Student: The target is the DUF3293 domain-containing protein from Vibrio, and the binder is a nanobody, numbered sequentially along the chain.

Target: MRKYQINDWLWQAYASTHFVFSLPFPSPEFSIITAWNPQSCRLSYRENRANNEQLCQQFNSYPWAPVLAGDAAFEWVEESFAVAICLELALNLGRKFEQNAIFYVQNETVFLHSCIDSRCDELGVLSERIYVSG

Starting binder: QVQLVESGGGLVQAGGSLRLSCAASGFTSRNYAHHWYRQAPGKEREWVAAIYYGYPSIHYADSVKGRFTISRDNAKNTVYLQMNSLKPEDTAVYYCNVAEFASAFGFSDYWGQGTQVTVSA

Structure prediction before any mutation:
Amino acid sequence: MRKYQINDWLWQAYASTHFVFSLPFPSPEFSIITAWNPQSCRLSYRENRANNEQLCQQFNSYPWAPVLAGDAAFEWVEESFAVAICLELALNLGRKFEQNAIFYVQNETVFLHSCIDSRCDELGVLSERIYVSG
Amino acid sequence: QVQLVESGGGLVQAGGSLRLSCAASGFTSRNYAHHWYRQAPGKEREWVAAIYYGYPSIHYADSVKGRFTISRDNAKNTVYLQMNSLKPEDTAVYYCNVAEFASAFGFSDYWGQGTQVTVSA
Repeated sequence: MRKYQINDWLWQAYASTHFVFSLPFPSPEFSIITAWNPQSCRLSYRENRANNEQLCQQFNSYPWAPVLAGDAAFEWVEESFAVAICLELALNLGRKFEQNAIFYVQNETVFLHSCIDSRCDELGVLSERIYVSG
Repeated sequence: QVQLVESGGGLVQAGGSLRLSCAASGFTSRNYAHHWYRQAPGKEREWVAAIYYGYPSIHYADSVKGRFTISRDNAKNTVYLQMNSLKPEDTAVYYCNVAEFASAFGFSDYWGQGTQVTVSA
């Protein structure tokens, strides 16, 4: 893939992502994906909701739940989904919805995967990436 | 701020049905979940069911799957728990809970007062 490259600053921003789950997701393996702000271009709330409604229609019978994803201070937030699908399907959905990256969780460890090339980083334990507000 | 009022509890014989309601007001976020929890005397509170706002995601505890149905009436801001085929072990105080997220203030957790459900043998 040679159309776009994720610059290092943007990749580090993704690598710092924190999450809010309203309920622990009951699968030991799952993906966190979104259709929010395709190509990292800000859209209106209504447009982003419409993209996410199309995305979650692809989940069929797989277990899934809404999740919030954002920076460490939660000043920037994207409505996202946890979904019990394999990594390859998650990457295909991320590409279809023009996302630069997705997260994959395996046995409580979070991985950041590029949708554009083969880049992948291990980010550490999911419990340490749960956003906690004051 | 979010305020939750449960109703619909009562005494019912085994095999019967009840419908619990949770009227909710004061939401400041579009991205929240409604839960039902229950607590039997002398036991830890246990999660029963969840429904998410805006996205059609619904979940149940294994102990109630096939017997309980959670639903929402958005016009009334009310979440329901339809409980069918009730068993004595369903006897508990049932609590409505809302997990509300506001980007500036994070995750907030609100609880109702509870409604008693008693299922006689």

Tutor: Every structure and every binding effect here is computed, not measured; plausible as they look, they remain predictions.

Student: Step 1 makes three replacements, Y52L/Y55F/F101H. What do the old residues do?

Tutor: In CDR2, the binder's Y52 hydrogen-bonds to the target's S22 and lies against A65 and P66. Y55 hydrogen-bonds to R49, N52 and E79 and also covers W64, P66 and F81. In CDR3, F101 rests on V20 and L68. The trio scores far below the starting design, which stays the incumbent, and the model finds no dependable placement for it. Neither L52 nor F55 can hydrogen-bond through its side chain, which may leave those polar target residues unsatisfied.

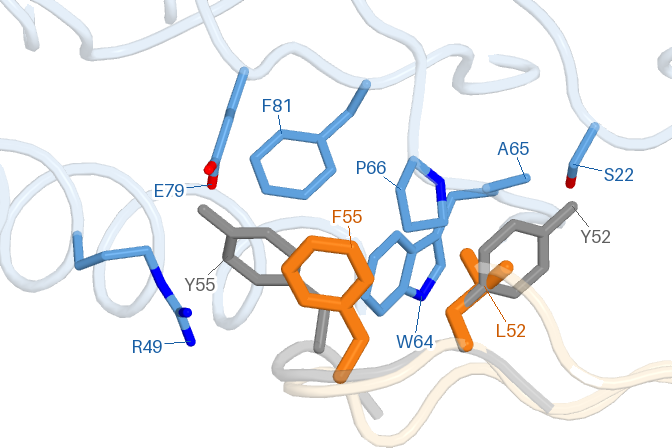
Y52L and Y55F laid onto the earlier design's pose, with the old side chains gray, the new ones orange and target residues including S22, R49, W64 and E79 blue. These views use one predicted model apiece and draw its polar contacts as dashes; a bond that most other predictions lack is treated as absent in the text.

Student: Step 2 is Y32F/S103R. Does either residue touch the target beforehand?

Tutor: Y32, in CDR1, has no lasting contact; S103, in CDR3, sits against the target's V77. The pair outperforms the incumbent in silico and replaces it. R103 now lies on F74 and forms a salt bridge with E75, while F32 still has no steady partner. Opposite charges at 103 and E75 are a likely contributor, though the two replacements were not separated.

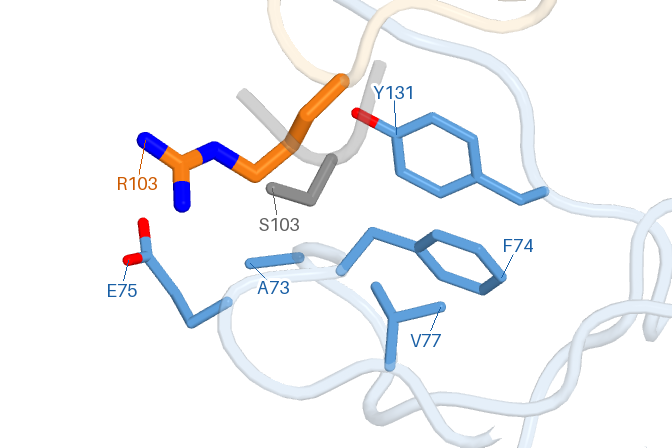
S103R beside the target's F74, E75 and V77.

Student: Step 3 pairs H59V in CDR2 with G106L in CDR3. What is at stake?

Tutor: The side chain of H59 hydrogen-bonds to the backbone of the target's W64 and touches A65. G106 uses its own backbone to hydrogen-bond to S133. Together the replacements are predicted to be very damaging: no reliable pose emerges, and the incumbent stays. Valine's side chain cannot hydrogen-bond, so the link to W64 is probably lost.

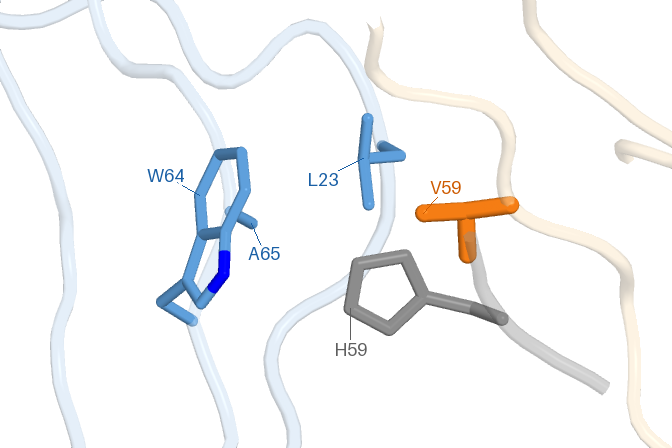
H59V near the target's L23, W64 and A65.

Student: Step 4 tries Y55H/F101L. Histidine is still a ring that can hydrogen-bond, and leucine is still greasy.

Tutor: Y55 has the same partners as before, and the incumbent's F101 now covers V20, L68, F74 and Y131 on the target. Even so, the modelled interface deteriorates badly, with no trustworthy arrangement, and the incumbent is kept. Histidine's ring is smaller than tyrosine's, and leucine is not aromatic; either difference could matter.

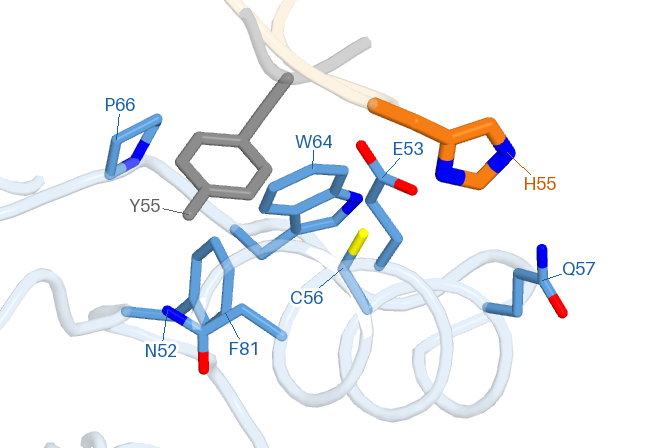
Y55H laid onto the earlier design's pose, near the target's N52, W64, P66 and F81.

Student: Step 5 is Y55G/P56G/F101W. What does P56 contribute?

Tutor: P56 rests on the target's W64, next to the broad contacts of Y55; F101 covers its usual four residues. This triple falls far short of the incumbent, which remains, and the model cannot place it with any certainty. Glycine has no side chain, so the contacts made by Y55 and P56 would largely vanish. Whether W101 hurts as well cannot be told from this set.

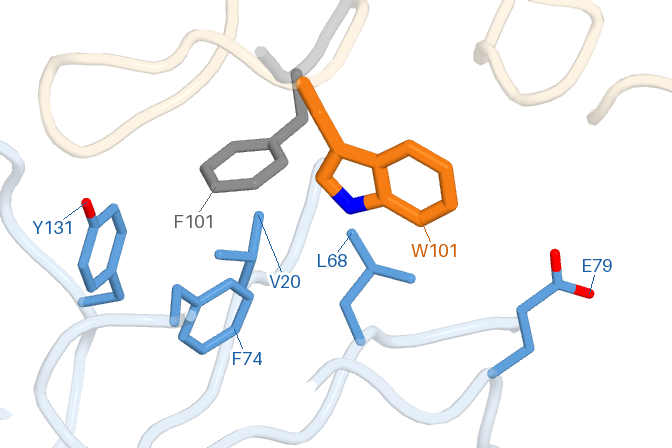
F101W laid onto the earlier design's pose, near the target's V20, L68, F74 and Y131.

Student: Step 6 is P56M/F105R. Is F105 held by its ring?

Tutor: No, by its backbone, which hydrogen-bonds to the target's S133; P56 sits on W64. The pair is predicted to be severely harmful, without a clear binding pose, so the incumbent stands. Methionine is flexible where proline is rigid, which may weaken the fit at W64, but the contacts don't show which replacement is to blame.

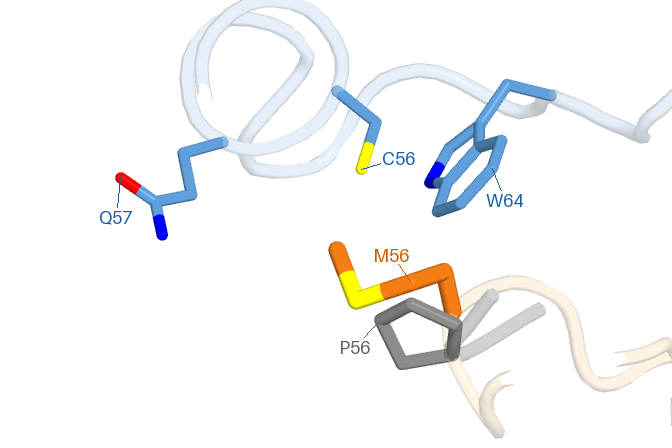
P56M laid onto the earlier design's pose, near the target's C56, Q57 and W64.

Student: Step 7 changes three CDR2 positions, A50S/Y52K/Y55D.

Tutor: A50 only grazes the target's L23. Y52 bonds to S22 and covers A65 and P66, while Y55 holds R49, N52 and E79. The triple underperforms by a wide margin in silico; its pose is unresolved, and the incumbent carries on. D55 could attract R49, but it would also put a negative charge near the negative E79, a plausible source of repulsion.

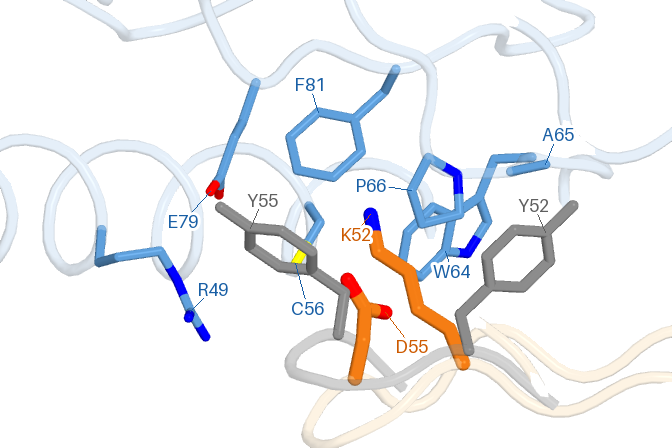
Y52K and Y55D laid onto the earlier design's pose, near the target's R49, W64, P66 and E79.

Student: Step 8 is A33T/P56Y. Could a tyrosine stack on W64?

Tutor: That is a fair guess, since P56 already sits there; A33, in CDR1, has only a marginal contact with the target's S22. Yet the pair scores far below the incumbent, which is retained, and the model commits to no pose. Both new side chains are bulkier and may not fit, but the old contacts are too modest to explain so large a drop.

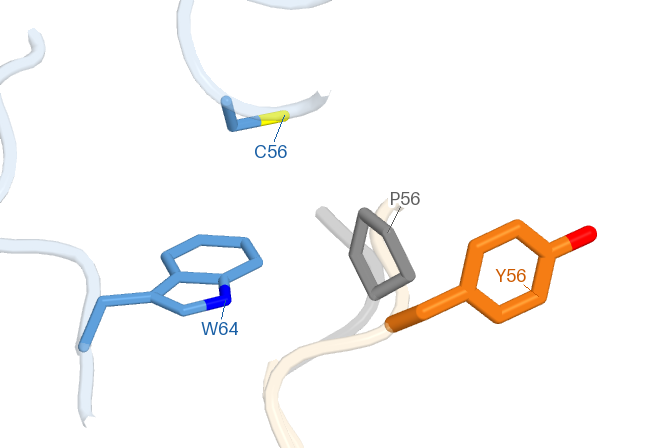
P56Y laid onto the earlier design's pose, near the target's C56 and W64.

Student: Step 9 is Y55D/F101S/F107Y. What does F107 touch?

Tutor: F107, in CDR3, lies on the target's S22; Y55 and F101 keep their wide contacts. The modelled interface again deteriorates heavily, no pose can be relied on, and the incumbent is unchanged. S101 is small and polar where F101 had covered mostly hydrophobic residues, so that patch is probably left exposed.

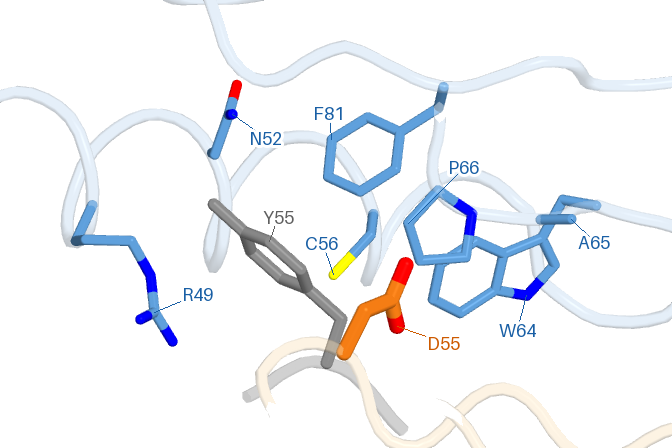
Y55D laid onto the earlier design's pose, near the target's R49, N52, W64 and F81.

Student: Step 10 is S57L/R103K/G106A. The lysine at least keeps the positive charge.

Tutor: It does, and R103 is the residue paired with the target's E75. S57 hydrogen-bonds through its side chain to the backbone of W64 and touches P66, and the backbone of G106 bonds to S133. The combination is predicted to be strongly damaging, with its placement left uncertain; the incumbent holds. Leucine cannot replace serine's hydrogen bond, which may be part of the cause.

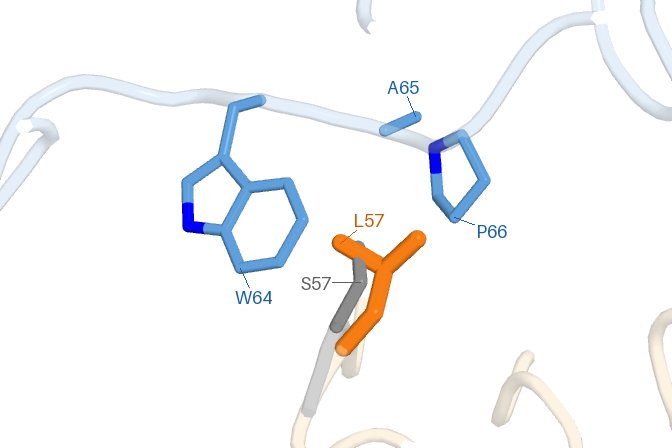
S57L laid onto the earlier design's pose, near the target's W64, A65 and P66.

Student: Step 11 is A99Q/R103T, which gives up the arginine gained in step 2.

Tutor: A99, in CDR3, scarcely meets the target's S22, and R103 holds F74 and E75. The pair scores far above the incumbent and takes its place. Q99 now hydrogen-bonds to S22, and T103 still touches E75 without the salt bridge. Elsewhere, R30 forms a salt bridge with E79 and F32 reaches S22 and P66, while F101 loses V20 and Y131. The new polar contact at S22 probably helps, but it cannot be separated from the other shifts.

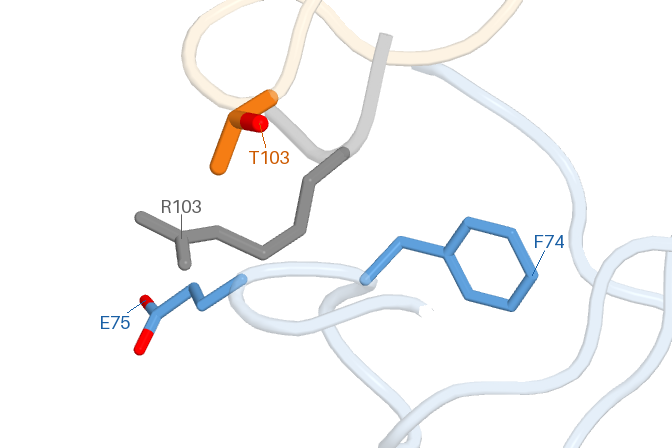
R103T near the target's F74 and E75, with the old binder laid onto the new pose.

Student: Step 12 is R30V/Q99S, so it alters two of those new contacts.

Tutor: Yes: R30, in CDR1, touches Y45 and pairs with E79 on the target, and Q99 bonds to S22. The double replacement is predicted to be very harmful, and the incumbent stays. V30 keeps only Y45, and S99 just brushes S22. An uncharged valine cannot form the salt bridge, and the shorter serine appears not to reach S22 as well.

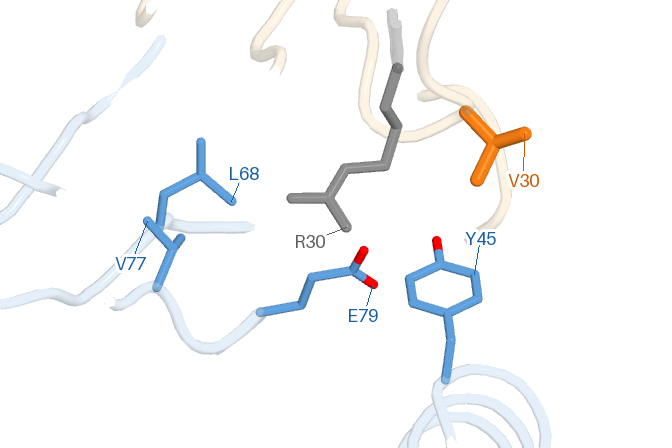
R30V near the target's Y45, L68, V77 and E79.

Student: Step 13 is S57M/T103R/F105R.

Tutor: S57 lies on the target's W64 and P66, T103 on E75, and F105 just reaches S133. The triple scores below the incumbent, a plain loss rather than a collapse, and is dropped. M57 keeps W64 but not P66, and neither new arginine finds a steady partner. R30 gains a bond to Y45 but comes close to the target's R49, where like charges may repel.

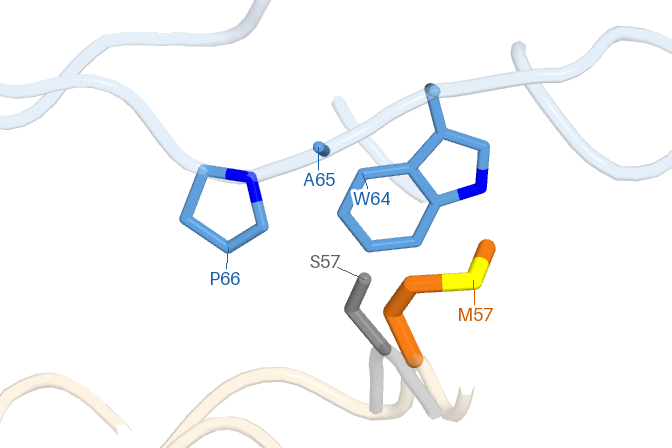
S57M near the target's W64, A65 and P66.

Student: Step 14 is F101Q/F107Y.

Tutor: F101 covers the target's L68, F74 and V77; F107 touches V20, and its backbone bonds to S133. The pair underperforms badly in silico, so the incumbent remains. The binder shifts: Q101 keeps only V77, while Y107 picks up L68, F74 and Y131. R30 loses its salt bridge with E79. Polar glutamine is a poor substitute for an aromatic ring on this greasy patch, and the extra contacts of Y107 evidently don't compensate.

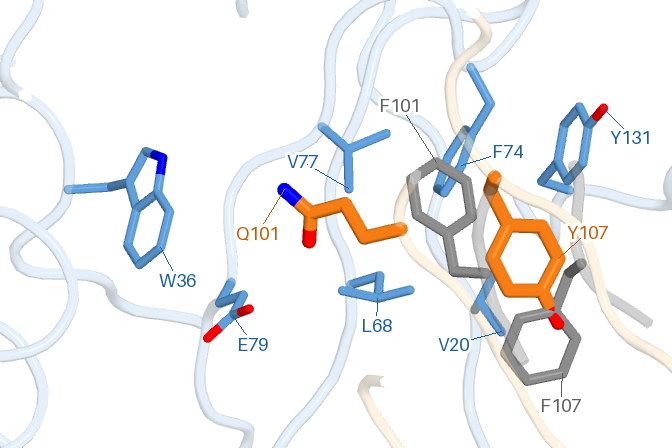
F101Q and F107Y near the target's V20, L68, F74, V77 and Y131.

Student: Step 15 is T103R/A104R/F107L, all in CDR3. Arginine at 103 has a mixed history.

Tutor: T103 touches the target's E75, A104 touches nothing steadily, and F107 has V20 and a backbone bond to S133. This time the modelled interface improves, and the triple becomes the incumbent. R103 lies on E75 and its backbone bonds to Y131; R104 barely meets S133; L107 keeps V20, while the backbone of F105 takes over the bond to S133. Positive charge near E75 is a reasonable partial explanation, but the three replacements were never separated.

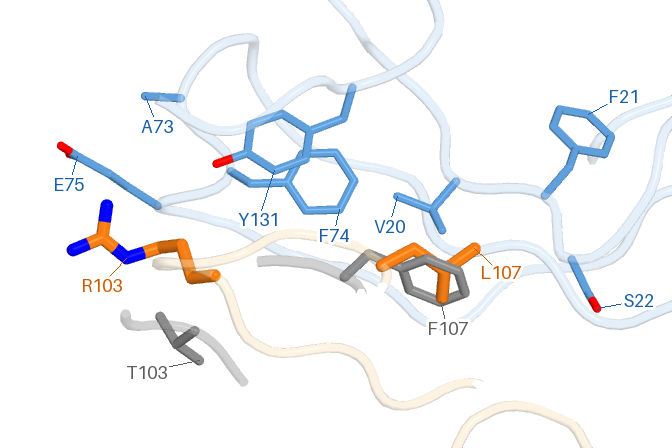
T103R and F107L near the target's V20, S22, E75 and Y131, with the old binder laid onto the new pose.

Student: Step 16 is P56F/F101H.

Tutor: P56 sits on the target's W64, and F101 again covers V20, L68, F74 and Y131. The pair scores far below the incumbent, which is kept. The pose moves, F56 has no steady contact, H101 retains L68 but loses the other three, and S57 loses its bond to W64. Histidine is smaller and more polar than phenylalanine, which may suit this patch poorly.

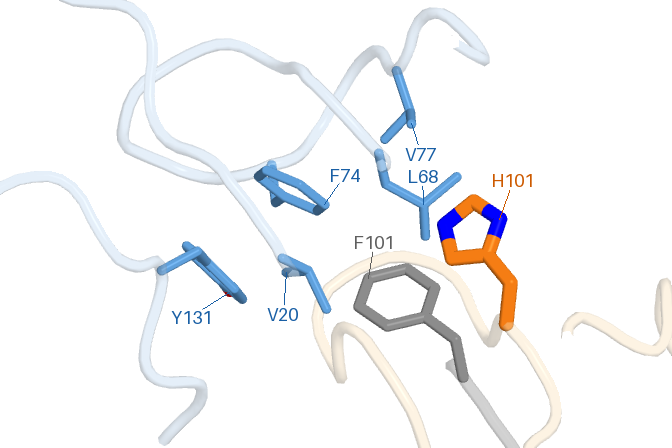
F101H near the target's V20, L68, F74, V77 and Y131.

Student: Step 17 is P56M/F101K.

Tutor: The old contacts are those of step 16. The replacements are predicted to be extremely damaging, no pose is settled, and the incumbent is untouched. Lysine would bring a charge to a mainly hydrophobic patch, a likely problem, though P56M may contribute.

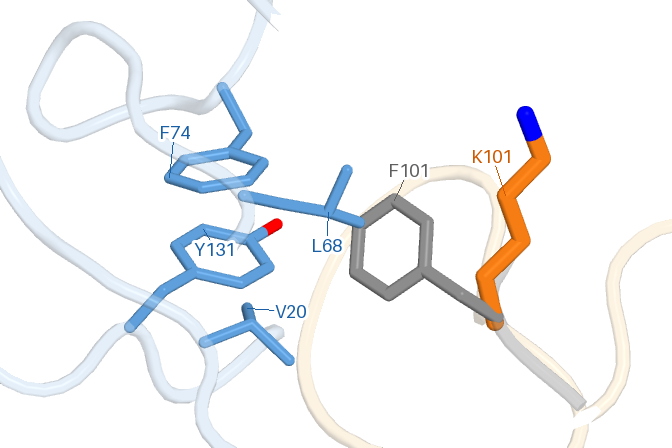
F101K laid onto the earlier design's pose, near the target's V20, L68, F74 and Y131.

Student: So which design is best overall?

Tutor: The one from step 15. It is predicted to be far better than the start, from which it differs by Y32F, A99Q, S103R, A104R and F107L.

Final binder: QVQLVESGGGLVQAGGSLRLSCAASGFTSRNFAHHWYRQAPGKEREWVAAIYYGYPSIHYADSVKGRFTISRDNAKNTVYLQMNSLKPEDTAVYYCNVQEFARRFGLSDYWGQGTQVTVSA

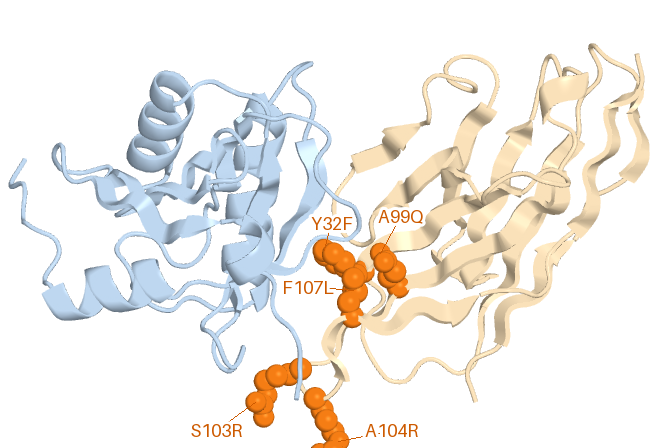
The whole final complex, with the target pale blue, the binder pale orange and the side chains that differ from the start shown as orange spheres.

Student: What does this target want from a binder?

Tutor: The predictions favor a CDR2 anchor: tyrosine at 55, able both to hydrogen-bond to R49, N52 and E79 and to cover W64, with Y52 against S22, A65 and P66. P56, S57 and H59 complete the grip on W64, the last two through side-chain hydrogen bonds to its backbone. In CDR3, they favor phenylalanine at 101 over the patch of V20, L68, F74 and Y131.

Student: And the edges?

Tutor: There, polar and charged side chains fit: Q99 for S22, R30 for E79, and arginine or threonine at 103 beside E75. Leucine at 107 is at least compatible with the best design.

Student: What should be avoided?

Tutor: Every set that altered 52, 55, 56, 57, 59 or 101 lost. At 55, the failures include phenylalanine, histidine, glycine and aspartate; at 101, they range from leucine and tryptophan to serine, glutamine, histidine and lysine. Arginine at 105 and changes to G106 also appear only in losing sets. Because replacements always came in groups, these are cautions about positions, not proof against any single side chain.